# Binder replacements against an Oscillospiraceae DUF3846 domain-containing protein

The target is a DUF3846 domain-containing protein from an Oscillospiraceae bacterium.

Target sequence: MSTRFFRPEDRLPEDDDNAFSEEELYTVIDLVRDSSFIDDESGLSIEERLTDLFCGEEPDWVAFQSPDAVCYVNAYGTIRSDDGEVRLALQFELSDSMEEFMLTAMLINDLEQDENFISDFESRFSLDNP

Starting binder, an 86-residue minibinder: NEEEEREREREFRRLVRRVRLAFFLFLRAMRRIRRAGGEEREEEEEEAFERFLEIARELAGEFSSPESRERFLETVERMIRRWRER

Predicted complex (target, then binder):
């Protein structure tokens, strides 16, 4: 398997000694959703930015750990337009200290996006001041 | 005035992020204490919680706005309440 987007189905078992509890995972979701995208000085949180992107619908959030105990937070939503719907998934990877995270993977209609696309996507928030 | 509001929101989110991290670490400490099951478990649990509360109070003191500090304290109270209900 060579995909960059880590799926919650393949997560670290809950009974593993390194596994976070439900409460810890919920807290991790809040760490990400309440933060800002890189270089975004608008005052808007990631939650707010994604809600705007998803036409007013709040993202669906999931937190989990890979088998290597790396913590991920995924946000899911749909962009609706006159041309149809586009399903989006964002995956944030947390550092070992939990103090930093990065957007490391994205899906568009279930297709993985490369680093250049992810970088360009994220940079839009630093340019788009409300 | 809009810039001042944006600055207050960035401050609020930065400090909330720090208290959420502190709370996460508190939850981890509580699990370690409970797994160890020592004779002083309840005392160690109380000490861990008090350390979290001390951090929360210190962070509350960093706010420039009393309104933001009040919002922050309400956030901390909700975090504690939710944890206790489980």
């Amino acid at each position: 398997m060579s995909t960059r987007f880590f799926r919650p189905e393949d997560r670290l078992p809950e009974d593993d000694d390194n596994a976070f509890s439900e409460e810890e995972l919920y807290t991790v979701i809040d760490l990400v959703r309440d933060s800002s995208f890189i270089d975004d000085e608008s005052g808007l949180s990631i939650e707010e930015r994604l809600t705007d992107l998803f036409c007013g619908e709040e993202p669906d959030w999931v937190a989990f750990q890979s088998p290597d105990a790396v913590c991920y937070v995924n946000a899911y939503g749909t962009i609706r337009s006159d041309d149809g719907e586009v399903r989006l998934a964002l995956q944030f990877e947390l550092s070992d200290s939990m103090e930093e995270f990065m957007l490391t993977a994205m899906l568009i209609n279930d297709l993985e996006q490369d680093e250049n696309f992810i970088s360009d996507f994220e940079s839009r928030f630093s340019l788009d001041n409300p | 005035n809009e810039e001042e509001e944006r600055e207050r929101e960035r401050e609020f989110r930065r400090l909330v992020r720090r208290v959420r991290l502190a709370f996460f670490l508190f939850l981890r400490a509580m699990r370690r204490i409970r797994r160890a099951g020592g004779e002083e478990r309840e005392e160690e649990e109380e000490e861990a919680f008090e350390r979290f509360l001390e951090i929360a109070r210190e962070l509350a003191g960093e706010f420039s706005s009393p309104e933001s500090r009040e919002r922050f304290l309400e956030t901390v109270e909700r975090m504690i309440r939710r944890w206790r209900e489980r």

Every structure and every binding outcome below is computed by a prediction model; none has been measured in the laboratory.

## Glutamate in place of Arg13

As a result of glutamate in place of Arg13, predicted affinity decreases sharply, and the baseline stays as it is. Arg13 sits on the binder's first helix, where its side chain hydrogen-bonds to the backbone of target Gly43 and rests against target Ser45. The model cannot place the variant reliably, so no new contacts can be read. A likely reason is that glutamate, shorter and oppositely charged, cannot stand in for arginine here.

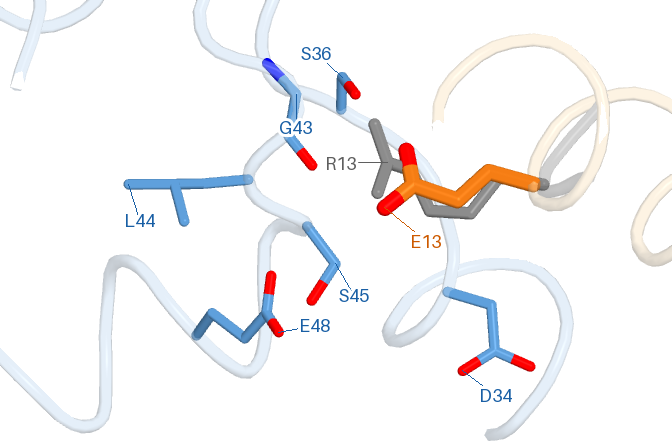
Glutamate in place of Arg13, laid onto the earlier design's pose: old side chain gray, new one orange, target residues including Gly43, Ser45 and Glu48 blue. Dashes in these pictures mark polar contacts in a single prediction; only those that persist from model to model count as bonds in the text.

## Phenylalanine in place of Arg13, lysine in place of Arg28

If phenylalanine in place of Arg13 and lysine in place of Arg28 are engineered into this binder together, the target is predicted to find it a much looser partner. The baseline is kept. Arg13 holds the Gly43 and Ser45 contacts described above. Arg28, further along the same helix, lies against target Phe20 and Glu24 and forms a salt bridge with Glu24, to which its backbone also hydrogen-bonds. The variant has no dependable pose. Phenylalanine cannot supply arginine's polar contacts, but the round does not show how much each replacement contributes.

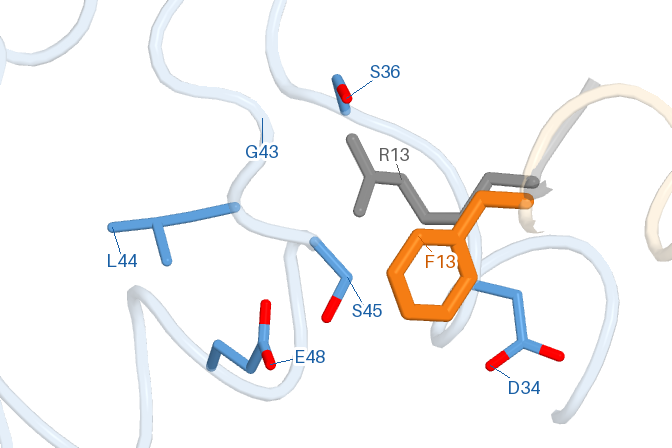
Phenylalanine in place of Arg13, with target residues including Asp34, Gly43 and Ser45.

## Threonine in place of Arg28

For threonine in place of Arg28, predicted binding to the target is far lower, so the baseline carries on unchanged. The arginine's contacts with target Phe20 and Glu24 are the ones at stake. Threonine is short and uncharged, which probably costs the salt bridge with Glu24. The variant's own contacts remain unknown, since the model settles on no credible pose.

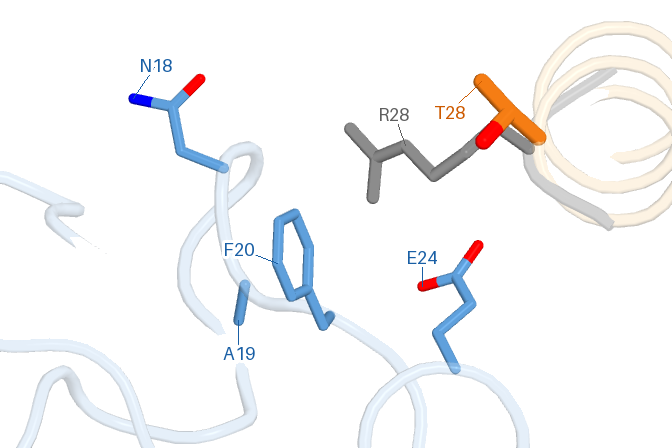
Threonine in place of Arg28, laid onto the earlier design's pose, with target residues including Phe20 and Glu24.

## Tyrosine in place of Phe24, alanine in place of Leu27

For this binder, tyrosine in place of Phe24 combined with alanine in place of Leu27 is predicted to hinder binding severely; neither is carried forward. Both positions are on the first helix. Phe24 nestles among target Phe20, Glu24, Val28 and Met98, while Leu27 lies against target Glu23 and Glu24. The pose is again unreliable. Tyrosine adds a polar group and alanine removes bulk, so either could weaken the packing; the pair cannot be separated.

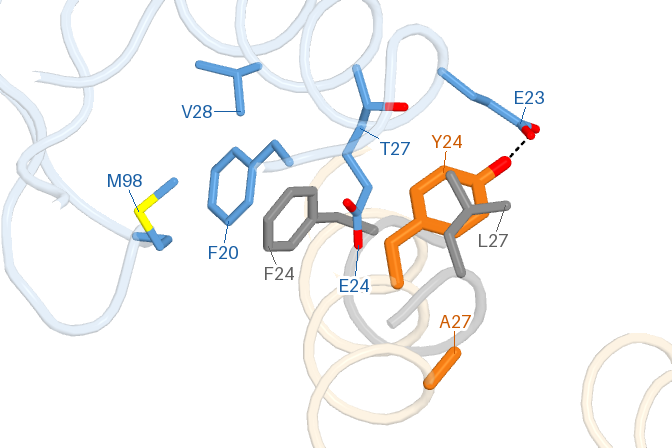
Tyrosine in place of Phe24 and alanine in place of Leu27, with target residues including Phe20, Glu23, Glu24 and Met98.

## Tyrosine in place of Leu25

Tyrosine in place of Leu25 is worth a look, because it is predicted to improve binding to the target. It becomes part of the baseline. Leu25, on the first helix, has no steady contact with the target; the tyrosine side chain hydrogen-bonds to the backbone of target Ser97. That added polar contact is the likeliest reason for the gain. Elsewhere, binder Glu9 now meets target Gly43, and binder Leu21 reaches target Leu31.

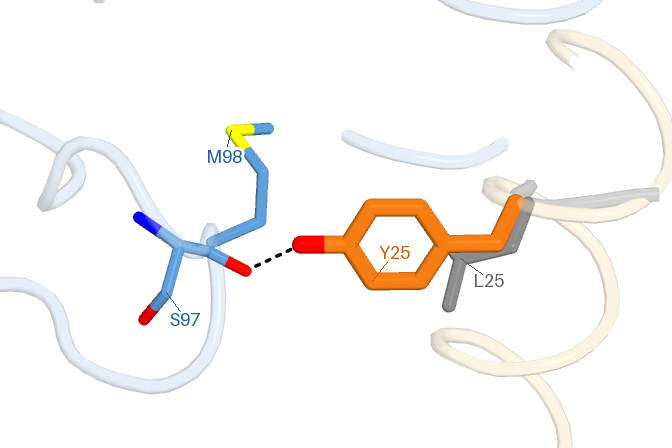
Tyrosine in place of Leu25, with target residues Ser97 and Met98.

## Arginine in place of Phe24

With arginine assessed in place of Phe24, the binder is predicted to underperform the baseline by a wide margin, and Phe24 stays. The phenylalanine still packs among target Phe20, Glu24, Val28 and Met98. Arginine is charged and flexible, so it probably fits poorly beside the nonpolar members of that group, even with Glu24 nearby. No trustworthy pose shows where it goes instead.

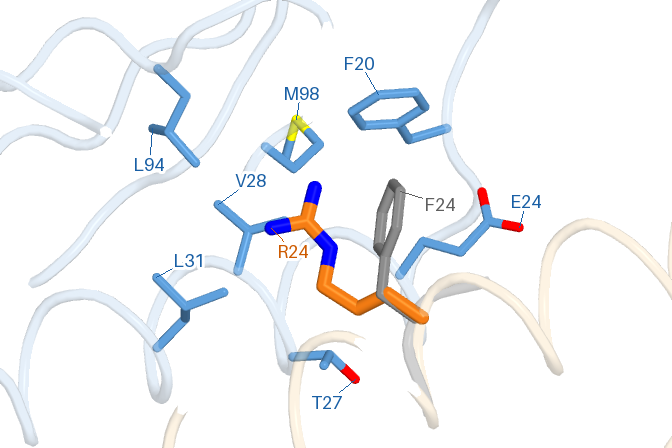
Arginine in place of Phe24, laid onto the earlier design's pose, with target residues including Phe20, Val28 and Met98.

## Arginine in place of Glu9

As a result of arginine in place of Glu9, predicted affinity increases greatly, and the baseline now includes Arg9. This position is near the start of the first helix. Glu9 only rests against target Gly43; Arg9 keeps that contact and adds a side-chain hydrogen bond to the backbone of target Ser42, which plausibly accounts for some of the gain. Binder Val16 also meets target Asp34, although binder Arg13 gives up a salt bridge with target Glu48.

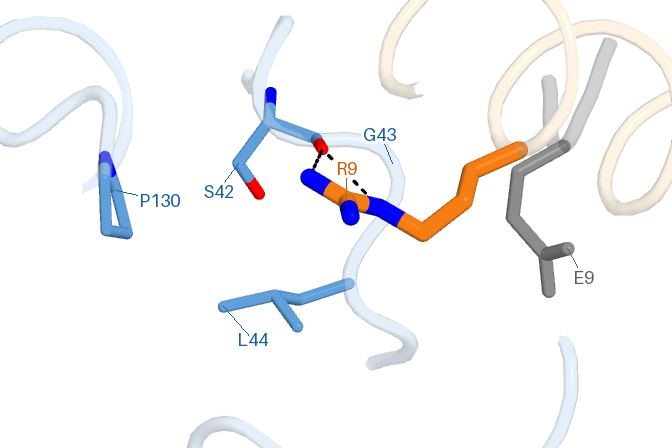
Arginine in place of Glu9, with target residues including Ser42, Gly43 and Pro130.

## Serine in place of Asn1, isoleucine in place of Arg20

If serine in place of Asn1 and isoleucine in place of Arg20 are engineered into this binder, the target is predicted to find it a tighter partner. Both join the baseline. Residue 1, in the opening loop, has no steady target contact before or after. On the first helix, Arg20 forms salt bridges with target Asp30 and Asp34 and packs on Asp30 and Leu31; Ile20 loses the salt bridges but packs on all three. Its nonpolar side chain may suit Leu31, though the paired test leaves the credit open. Binder Arg6 also gains contacts with target Asn129, and Arg9 a hydrogen bond to the backbone of Pro130.

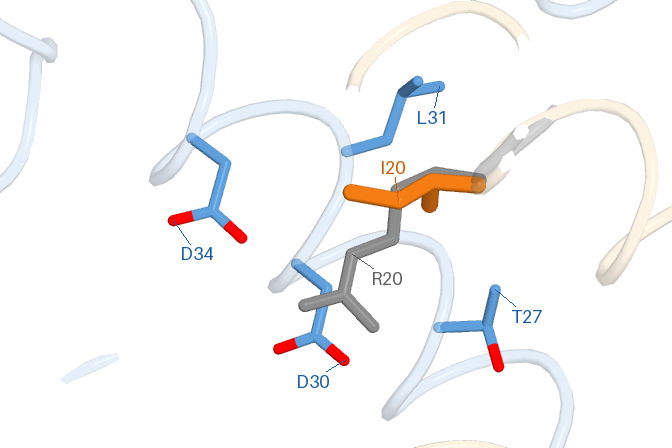
Isoleucine in place of Arg20, with target residues including Asp30, Leu31 and Asp34.

## Arginine in place of Phe24, on the updated baseline

For arginine in place of Phe24, now alongside Arg9, Ile20 and Ser1, predicted binding to the target is again far lower. The baseline does not change. Phe24 has the same four target neighbors as before, and the arginine variant still lacks a believable pose. The earlier inference holds: a charged side chain seems ill suited to this largely nonpolar contact.

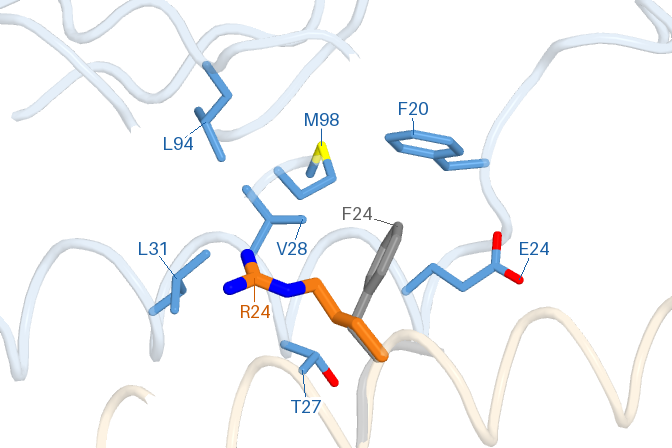
Arginine in place of Phe24, laid onto the earlier design's pose, with target residues including Phe20, Leu31 and Met98.

## Histidine in place of Arg10

For this binder, histidine in place of Arg10 is predicted to hinder binding, and the arginine is retained. On the first helix, Arg10 packs on target Glu41, forms a salt bridge with it and hydrogen-bonds to its backbone. His10 makes only slight contact with target Asp40, Glu41 and Gly43. Being shorter and less reliably charged, it probably pairs less well with Glu41. Hydrogen bonds from binder Arg6 to Asn129 and Arg9 to Pro130 also disappear.

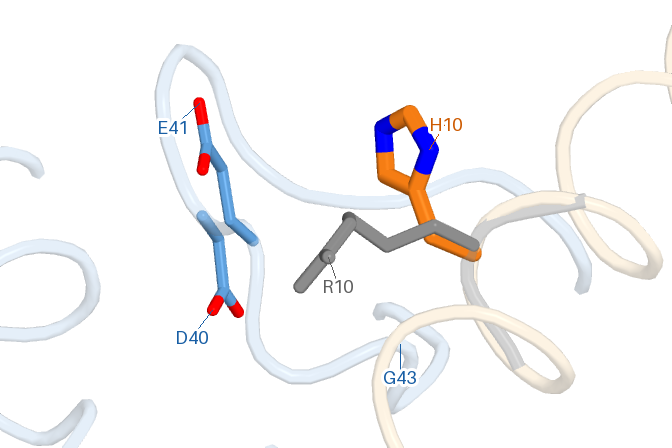
Histidine in place of Arg10, with target residues Asp40, Glu41 and Gly43.

## Glutamate in place of Arg86

Glutamate in place of Arg86 is worth a look, because it is not predicted to move binding to the target appreciably. It is not carried forward. Arg86 ends the chain in a loop, packing on target Glu23 and Tyr26 and forming a salt bridge with Glu23. Glu86 keeps only a faint contact with Glu23. Since reversing the charge costs so little, this contact probably contributes little to binding.

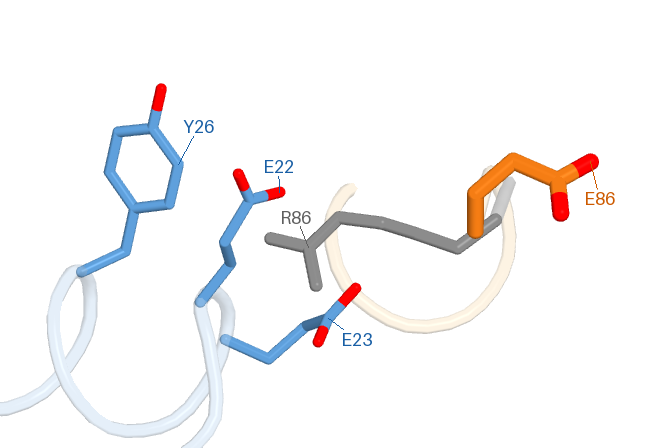
Glutamate in place of Arg86, with target residues Glu22, Glu23 and Tyr26.

## Glutamate in place of Arg9, isoleucine in place of Tyr25

With glutamate in place of Arg9 and isoleucine in place of Tyr25 assessed together, the binder is predicted to fall far behind the baseline, which stands. Glu9 still touches target Gly43 but loses arginine's hydrogen bonds to the backbones of Ser42 and Pro130. Ile25 loses tyrosine's hydrogen bond to Ser97 and finds no steady contact. Losing these polar contacts likely matters, but the shares cannot be divided.

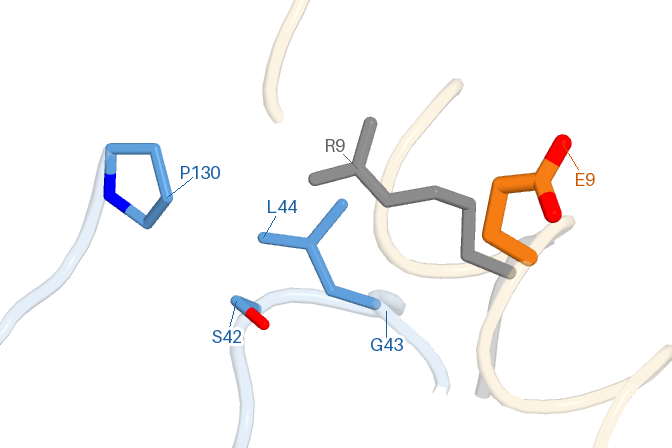
Glutamate in place of Arg9, with target residues including Ser42, Gly43 and Pro130.

## Tyrosine in place of Arg82, leucine in place of Arg86

As a result of tyrosine in place of Arg82 and leucine in place of Arg86, predicted affinity decreases greatly, and both arginines remain. Arg82, on the third helix, forms a salt bridge with target Asp30; Tyr82 merely grazes target Glu23. Leu86 still packs on Glu23 but loses the salt bridge there. Removing two positive charges near acidic residues may explain the drop, without showing which replacement matters more.

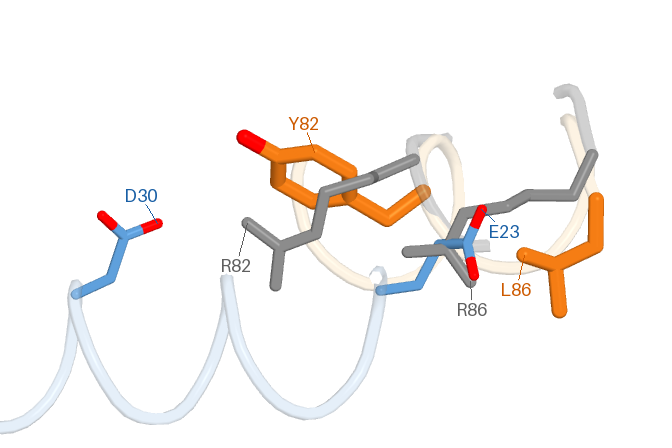
Tyrosine in place of Arg82 and leucine in place of Arg86, the old binder laid onto the new pose, with target residues Glu23 and Asp30.

## Glutamine in place of Leu27

If glutamine in place of Leu27 is engineered into this binder, the target is predicted to find it a much looser partner. Leu27 stays in the baseline, packed against target Glu23 and Glu24. Glutamine is similar in size but polar, so the loss probably reflects a need for a nonpolar side chain. The model gives no reliable pose to test that idea.

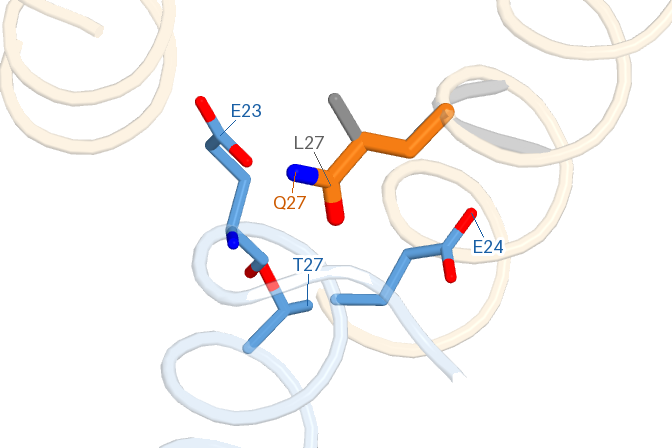
Glutamine in place of Leu27, laid onto the earlier design's pose, with target residues Glu23, Glu24 and Thr27.

## Phenylalanine in place of Arg82

For phenylalanine in place of Arg82, predicted binding to the target is far lower, and the baseline is unaltered. Phe82 has no steady target contact, whereas Arg82 pairs with target Asp30. An uncharged ring cannot replace that salt bridge. Contacts from binder Arg6 to Asn129 and from Arg9 to Pro130 vanish too, which the local change does not explain.

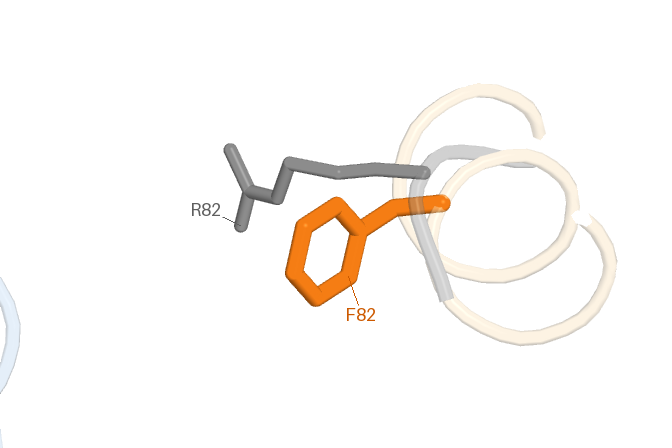
Phenylalanine in place of Arg82, the old binder laid onto the new pose, with no target residue close enough to be drawn.

## Histidine in place of Arg86

For this binder, histidine in place of Arg86 is predicted to be roughly binding-neutral, so the baseline is kept. His86 touches target Glu23 only lightly, giving up arginine's salt bridge and its packing on Tyr26. Binder Arg82 now packs on Glu23, which may offset part of the loss. As with glutamate here, the loop position appears tolerant.

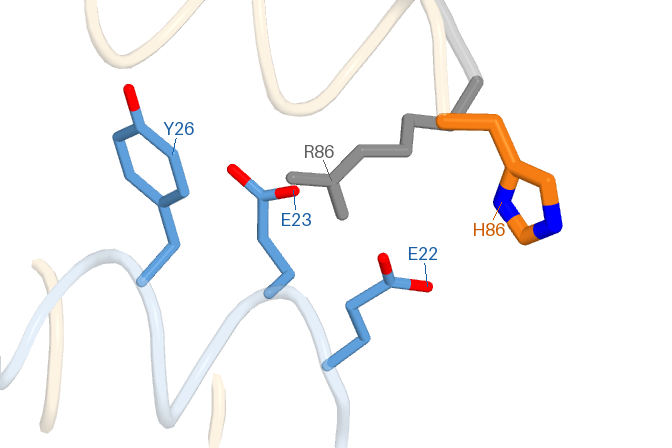
Histidine in place of Arg86, with target residues Glu22, Glu23 and Tyr26.

## Lysine in place of Arg13

Lysine in place of Arg13 is worth a look, because it is predicted to impair binding to the target severely. The baseline keeps Arg13, whose side chain now hydrogen-bonds to the backbones of target Asp34 and Gly43. Lys13 makes only light contact with Asp34, Gly43, Ser45 and Glu48. Positive charge alone therefore seems insufficient; arginine's larger hydrogen-bonding group is probably needed. Contacts with Asn129 and Pro130 are lost as well.

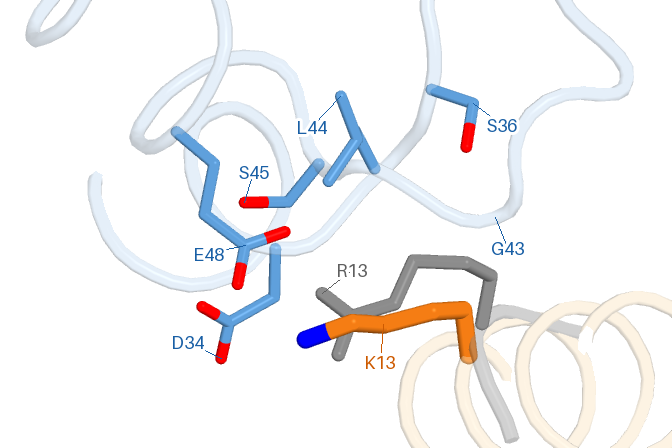
Lysine in place of Arg13, with target residues including Asp34, Gly43, Ser45 and Glu48.

## The final design

The overall best is the baseline carrying Ser1, Arg9, Ile20 and Tyr25. It is predicted to bind far better than the starting binder, with a confidently modelled interface.

Final binder: SEEEERERRREFRRLVRRVILAFFYFLRAMRRIRRAGGEEREEEEEEAFERFLEIARELAGEFSSPESRERFLETVERMIRRWRER

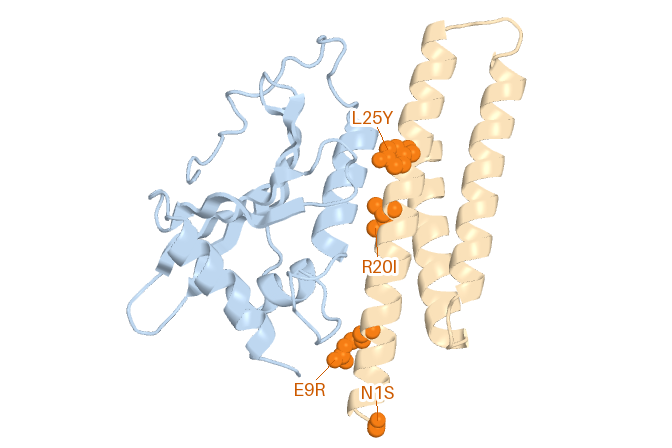
The whole final complex, target pale blue and binder pale orange, with the side chains that differ from the start as orange spheres.

## What this target wants from a binder

The predictions favor a first helix that presents arginines to the target's acidic residues and exposed backbone, with a nonpolar patch between them. Arg13 is the most demanding position: glutamate and lysine each fail alone, and phenylalanine fails in a pair. Arg10 is preferred to histidine beside Glu41. Arg28 is preferred to threonine beside Glu24, while lysine there remains unresolved because it was tried only with Phe13.

At position 24 the predictions favor phenylalanine and advise against arginine; tyrosine was tried only alongside Ala27. Position 27 favors leucine over polar glutamine. Position 25 benefits from tyrosine, which can reach the backbone of Ser97. Arginine at position 9 is strongly favored over the original glutamate. Isoleucine at position 20 looks promising beside Leu31, though it arrived with Ser1.

On the third helix, the predictions favor keeping Arg82 opposite Asp30 and avoiding phenylalanine there. Position 86 is more forgiving, accepting glutamate or histidine with little predicted change, so it is a poor place to look for large gains.